The target is a thioredoxin-dependent peroxiredoxin from Symbiochloris irregularis.

Target sequence: MPDKINVGDSLTDLPGYSKKLPSNDGEERSLSQYNGEKSVVLFFFPRAASTGCTKEVCSFRDSYNEFQSAGAQVIGISSDSPAALSDFAKAQRAQYPFLSDANGELRKELGVQGNLLGFVPGRETFVISKEGVVLLRFNDGLHFNKHVQEALKCIQKQ

Starting nanobody, numbered sequentially along the chain: QVQLVESGGGSVQAGGSLRLSCAASGSLMKIHTSGWFRQAPGKEREGVAALLSWEYPHYYANSVKGRFTVSLDNAKNTVYLQMNSLKPEDTALYYCAANMGEAFNYMPHWHSTYWGQGTQVTVSA

All structures and effects on binding described here are computed predictions, not measurements.

## Step 1: Y56→F

The CDR2 substitution Y56→F leaves the modelled interface about as good as before, and the starting nanobody remains the working design. Both residues hydrogen-bond to target T51 through their backbone, so the tyrosine hydroxyl appears dispensable.

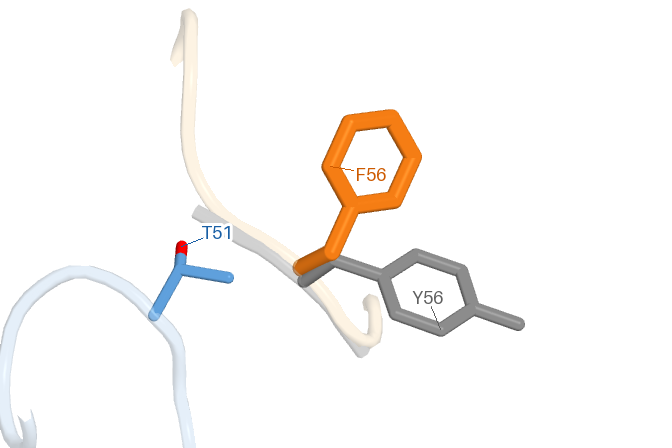
Y56→F beside target T51, with the old side chain in gray, the new one in orange and target residues in blue. The close-ups each come from a single predicted structure, whose polar contacts are dashed; the description keeps to bonds found in a majority of the models.

## Step 2: N105→Y and M107→R

With N105→Y and M107→R in CDR3, the variant outperforms the starting nanobody in silico and becomes the working design. N105 only grazes target H143, whereas the larger Y105 packs against target F138 and K146 and hydrogen-bonds to the latter. M107 has no stable contact, and R107 merely brushes target R137 and N139. Neighbouring binder Y106 trades target D140 for packing on L136 and a hydrogen bond to E150. The tyrosine at 105 is the likelier contributor, but this step cannot separate the two substitutions.

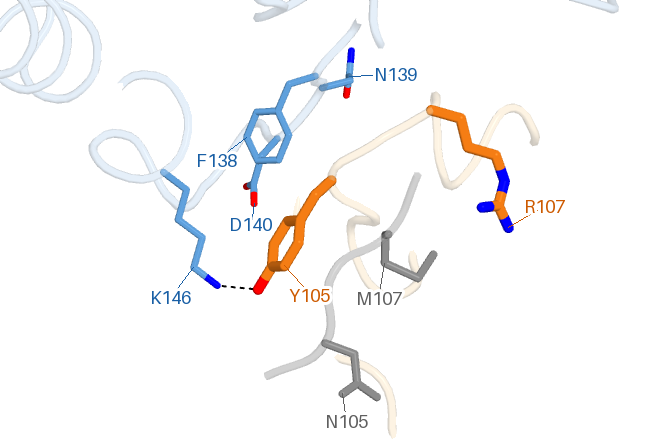
N105→Y and M107→R near target F138, N139, D140 and K146, with the old binder laid onto the new pose.

## Step 3: T33→S and E55→L

Combining T33→S in CDR1 with E55→L in CDR2 makes the modelled interface deteriorate sharply, and the pair is dropped. No reliable pose emerges. In the working design, T33 packs against target N115, L116 and V120, while E55 hydrogen-bonds to target S50 and forms a salt bridge with R123. Serine offers less packing surface and leucine cannot make those polar interactions, so either change could be responsible.

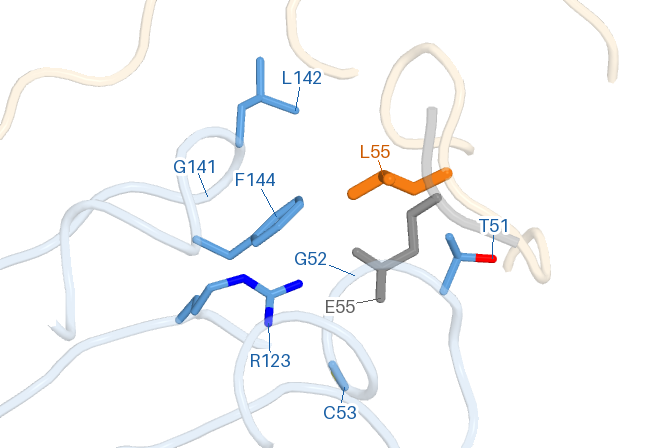
E55→L among target T51, G52, C53, R123, G141, L142 and F144.

## Step 4: F104→Y

F104→Y in CDR3 scores level with the working design in silico and is not kept. The ring barely reaches target N139 before the change, and N139 and D140 after it, so the added hydroxyl finds no firm partner. Elsewhere, binder W54 gains packing on target L142 while a few other contacts lapse.

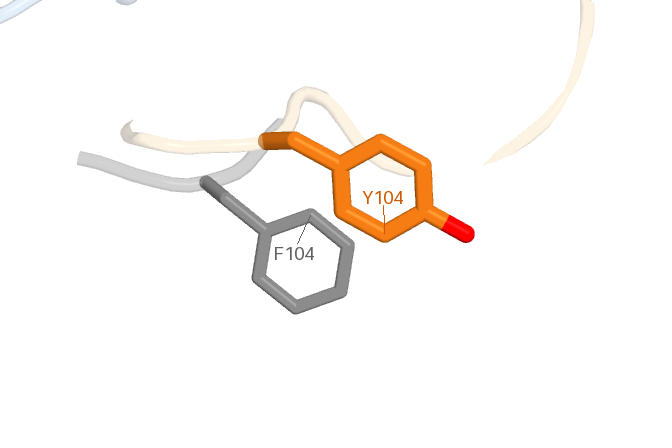
F104→Y, with no target residue close enough to be drawn.

## Step 5: G35→I

The modelled interface improves with G35→I in CDR1, and this variant becomes the working design. Glycine only skims target L116, whereas isoleucine packs against target F119, plausibly filling space beside an aromatic ring with a nonpolar side chain.

The pose also shifts. Binder L52 and W54 gain packing on target L116 and L142 respectively, and E55 gains a hydrogen bond to target T51. Binder H32 leaves target L142, and T33 leaves N115 and V120. The benefit may therefore come partly from how the whole nanobody sits.

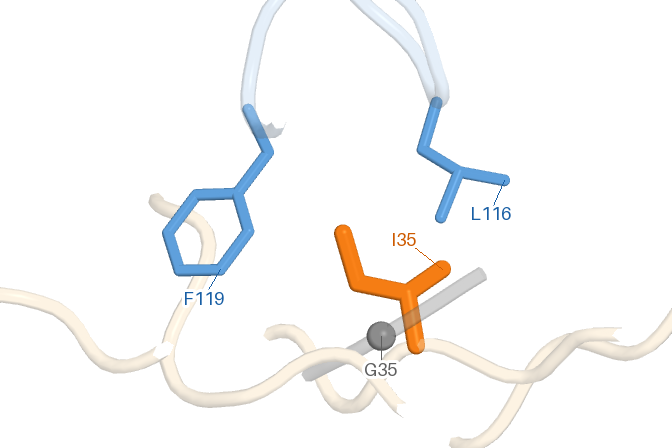
G35→I beside target L116 and F119.

## Step 6: I35→T

I35→T scores far below the working design in silico and is discarded. The packing of I35 on target F119 gives way to a complex with no dependable pose. Threonine is also branched, but it is smaller and carries a hydroxyl that may be poorly accommodated near target L116 and F119. Lost bulk alone seems an insufficient explanation, since glycine here supported a pose.

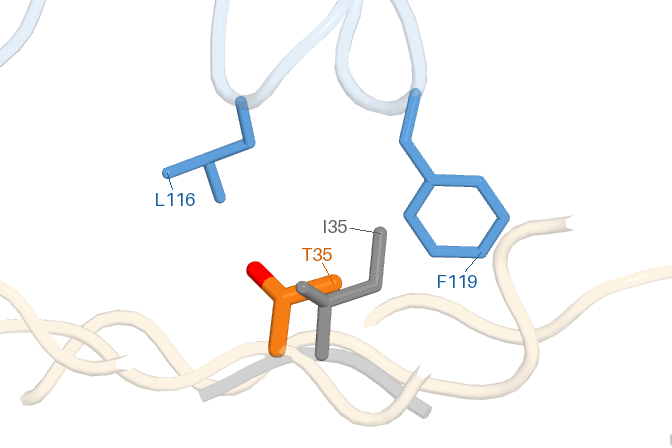
I35→T beside target L116 and F119.

## Step 7: H32→I and W54→N

A variant carrying H32→I in CDR1 and W54→N in CDR2 underperforms badly in silico, so neither is retained. H32 has no persistent contact, and I32 reaches target L142. W54 packs on that same leucine and makes a backbone hydrogen bond to target T51, whereas N54 bonds to the L142 backbone and touches F144. The pose moves, and binder E55 loses its hydrogen bond to T51. Weaker anchoring of CDR2 is a plausible cause, although neither substitution is tested alone.

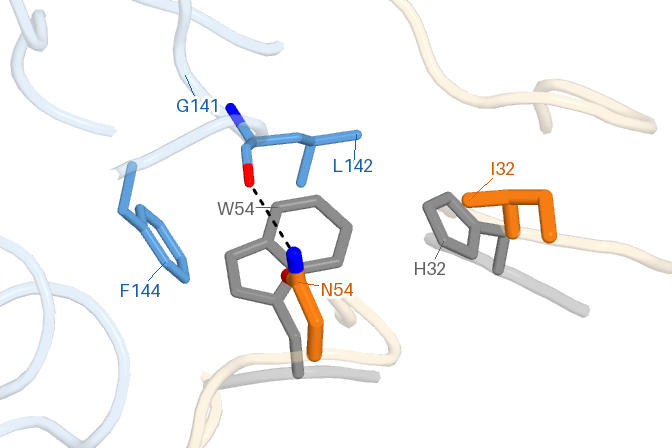
H32→I and W54→N near target G141, L142 and F144.

## Step 8: Y106→Q

Y106→Q in CDR3 makes no appreciable difference to the modelled interface, and the tyrosine stays. In this pose Y106 only brushes target D140, G141 and H143, and glutamine makes no lasting contact, so there seems little to lose. A few contacts gained elsewhere, including binder F104 on target L142, bring no net benefit.

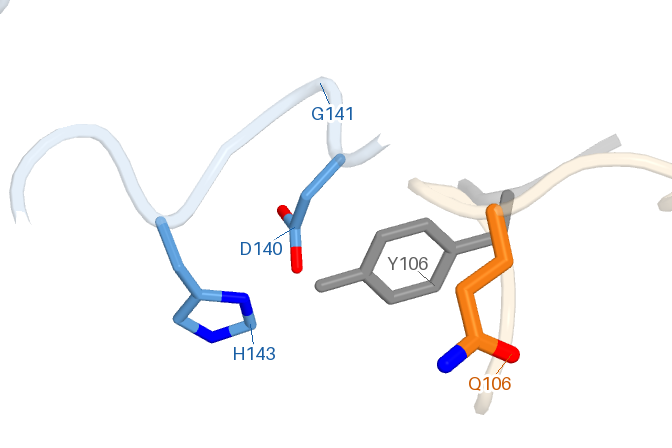
Y106→Q near target D140, G141 and H143.

## Step 9: Y59→H

The modelled interface deteriorates severely with Y59→H in CDR2, which is rejected. Y59 lies against target P46, R47, F119, V120 and P121, bridging two loop segments, and the histidine variant has no convincing pose. A smaller, more polar ring probably cannot cover this largely nonpolar surface.

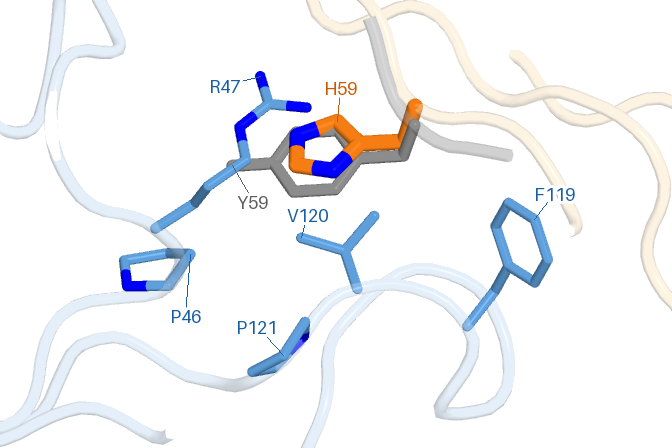
Y59→H among target P46, R47, F119, V120 and P121.

## Step 10: R107→M

Restoring the original CDR3 residue through R107→M gives an essentially unchanged result in silico, and the working design keeps arginine. R107 has no stable contact, while methionine packs on target L117 without evident benefit. This supports Y105 as the useful change in step 2, with the caveat that the pose has since moved.

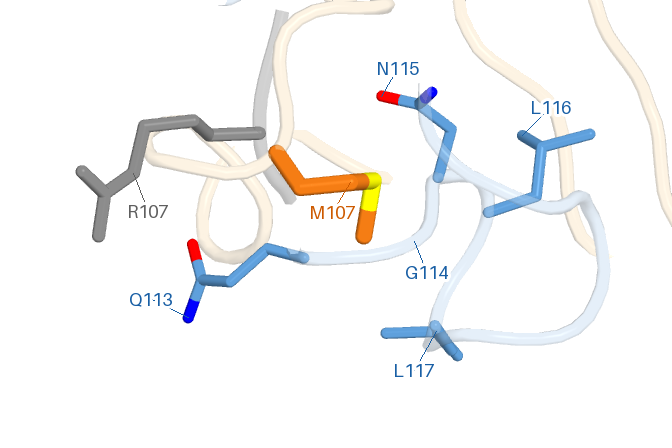
R107→M near target Q113, G114, N115, L116 and L117.

## Step 11: P57→K and R107→L

Together, P57→K in CDR2 and R107→L in CDR3 score far below the working design in silico and are set aside. The variant has no trustworthy pose. P57 packs against target R47 and S50 and makes a backbone hydrogen bond to R47, whereas R107 has no consistent partner. Lysine would loosen the loop and put a positive charge near the target arginine. That makes it the stronger suspect, though the pairing leaves this unproven.

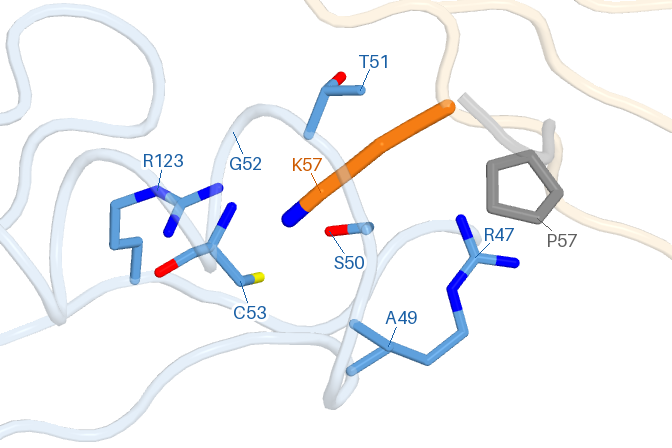
P57→K near target R47, A49, S50, T51, G52, C53 and R123, with the variant laid onto the earlier design's pose.

## Step 12: I35→Y

I35→Y underperforms the working design in silico, and isoleucine remains. Instead of packing on target F119, tyrosine packs against and hydrogen-bonds to target N115. Despite some new contacts elsewhere, binder Y59 also loses F119, L52 loses target L116, and E55 loses a hydrogen bond to target T51. The long ring seems to fit less well than a compact nonpolar side chain, disturbing the packing around F119.

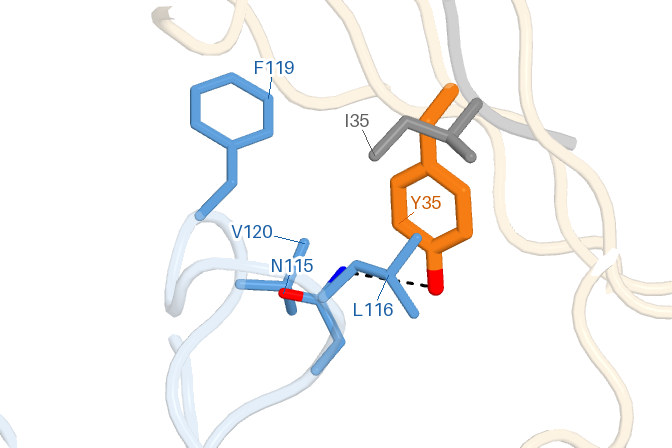
I35→Y among target N115, L116, F119 and V120.

## Step 13: N99→G

With N99→G in CDR3, the modelled interface improves greatly, and the variant becomes the working design. N99 scarcely touches target L116 and glycine has no steady contact, so the gain appears indirect. Binder F104 and Y105 now pack on L116, and Y105 forms a backbone-to-backbone hydrogen bond with it, while binder L52 loses its packing there. Removing the side chain may give CDR3 the room or flexibility to settle against this target loop.

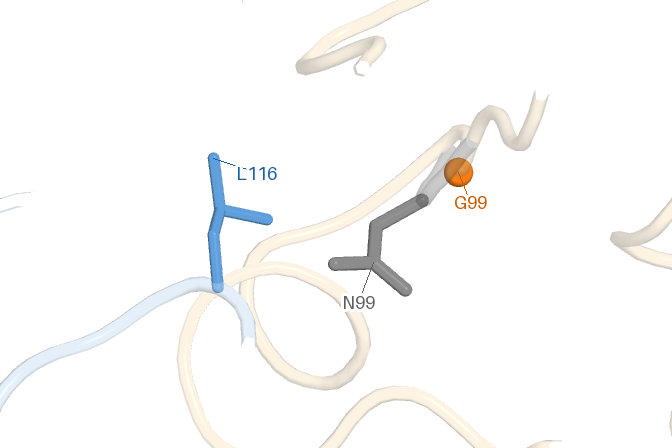
N99→G beside target L116.

## Step 14: Y59→T and Y105→H

Pairing Y59→T in CDR2 with Y105→H in CDR3 causes a steep decline in the modelled interface, and both tyrosines are kept. No credible pose is found. Y59 covers target P46, R47, F119 and V120, while Y105 now spans target N115, L116, G141 and L142. Both replacements offer less nonpolar surface. The loss at 59 echoes step 9, but the share due to each substitution is unknown.

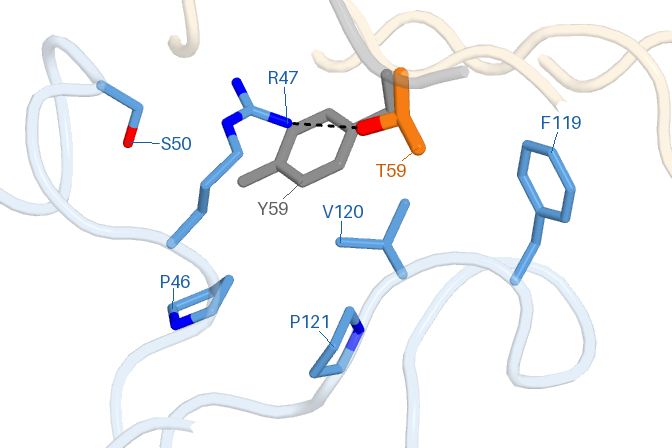
Y59→T among target P46, R47, S50, F119, V120 and P121.

## Step 15: I35→V and Y56→R

The variant with I35→V in CDR1 and Y56→R in CDR2 scores below the working design in silico and is not carried forward. Valine, one carbon shorter, only grazes target L116 and F119, where isoleucine packs on F119. R56 preserves the backbone hydrogen bonding to target T51. The contacts point to looser packing at 35, although a cost from the new charge at 56 cannot be excluded.

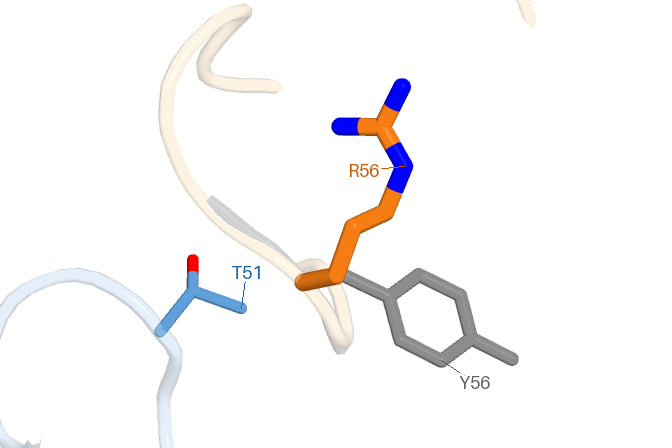
Y56→R beside target T51.

## Step 16: L52→W and E102→M

L52→W in CDR2 and E102→M in CDR3 together underperform by a wide margin in silico, leaving the working design as it is. Tryptophan packs on target L116 and V120, which leucine barely reaches. Methionine keeps the packing of E102 on target L142 but loses its hydrogen bond to H143. Binder Y105 also loses target L142, P108 loses L116, and E55 loses its bond to the T51 backbone. Crowding by tryptophan, the missing glutamate, or both may unseat the loops.

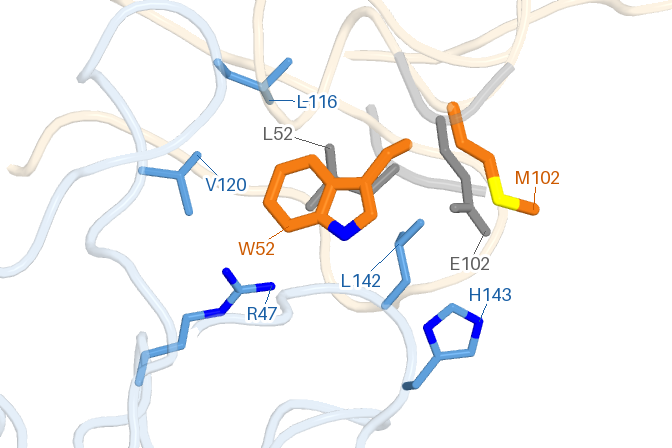
L52→W and E102→M among target R47, L116, V120, L142 and H143.

## Step 17: E55→S

The modelled interface deteriorates with E55→S in CDR2, and glutamate is retained. E55 hydrogen-bonds to target S50 and T51 and to the backbone of T51 and G52, at the start of a helix. Serine keeps only a bond to T51, and binder W54 loses its backbone bond to that residue. Glutamate's reach and negative charge probably suit the exposed amide groups typical of a helix start, a reading also consistent with the leucine variant in step 3.

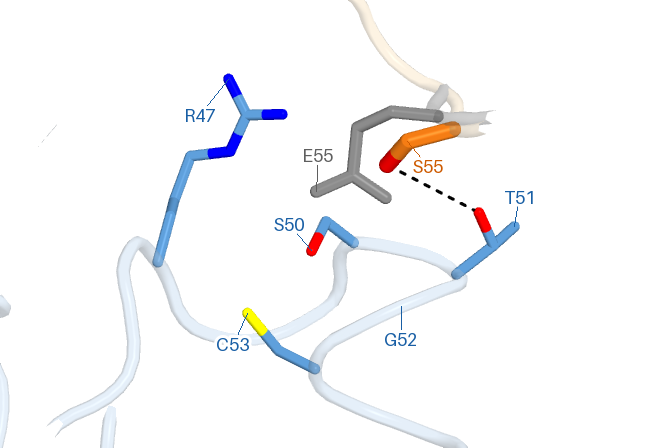
E55→S among target R47, S50, T51, G52 and C53.

## The resulting design and what the target favors

The best design is that of step 13, carrying G35→I, N99→G, N105→Y and M107→R. It far outperforms the starting nanobody in silico and has a confidently predicted interface.

Final sequence: QVQLVESGGGSVQAGGSLRLSCAASGSLMKIHTSIWFRQAPGKEREGVAALLSWEYPHYYANSVKGRFTVSLDNAKNTVYLQMNSLKPEDTALYYCAAGMGEAFYYRPHWHSTYWGQGTQVTVSA

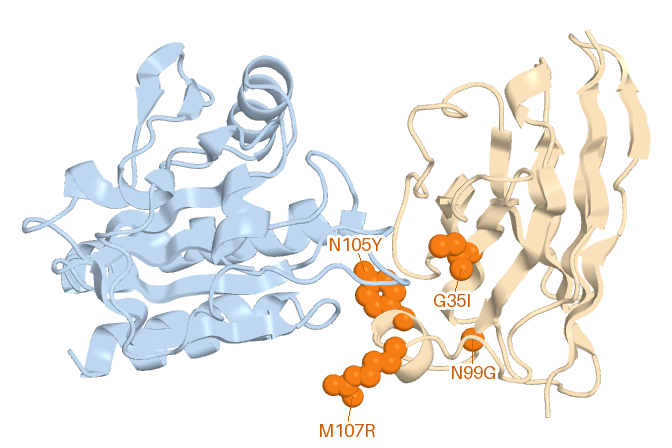
The whole final complex, with the target in pale blue, the binder in pale orange and side chains that differ from the start as orange spheres.

The predictions favor nonpolar coverage of the target loop from L116 to V120. Binder position 35 does best with isoleucine against target F119, and position 59 with a large aromatic ring reaching across to target P46 and R47. Binder A50 and A61 also meet F119, while F37, P108, W110 and W115 cover target L117, though none of these is varied.

Around target S50 to G52, the predictions favor a long, acidic hydrogen-bond acceptor at binder position 55. Binder W54, Y56, P57 and H58 add backbone hydrogen bonds to target T51 and R47. W54 and P57 are best preserved, although they are only replaced in double substitutions.

In CDR3, glycine is favored at 99, apparently letting F104 and Y105 close onto target L116. Binder E102, Y105 and Y106 engage the target stretch from D140 to H143. The tolerance seen at 104, 106 and 107 predates this arrangement and may no longer hold.

The predictions argue against threonine or tyrosine at binder position 35, smaller and more polar residues at 59, and shortening E55. Extra bulk at 52 and loss of the glutamate at 102 are suspect as a pair. New contacts offer little predicted benefit when they displace those that already hold the loops in place.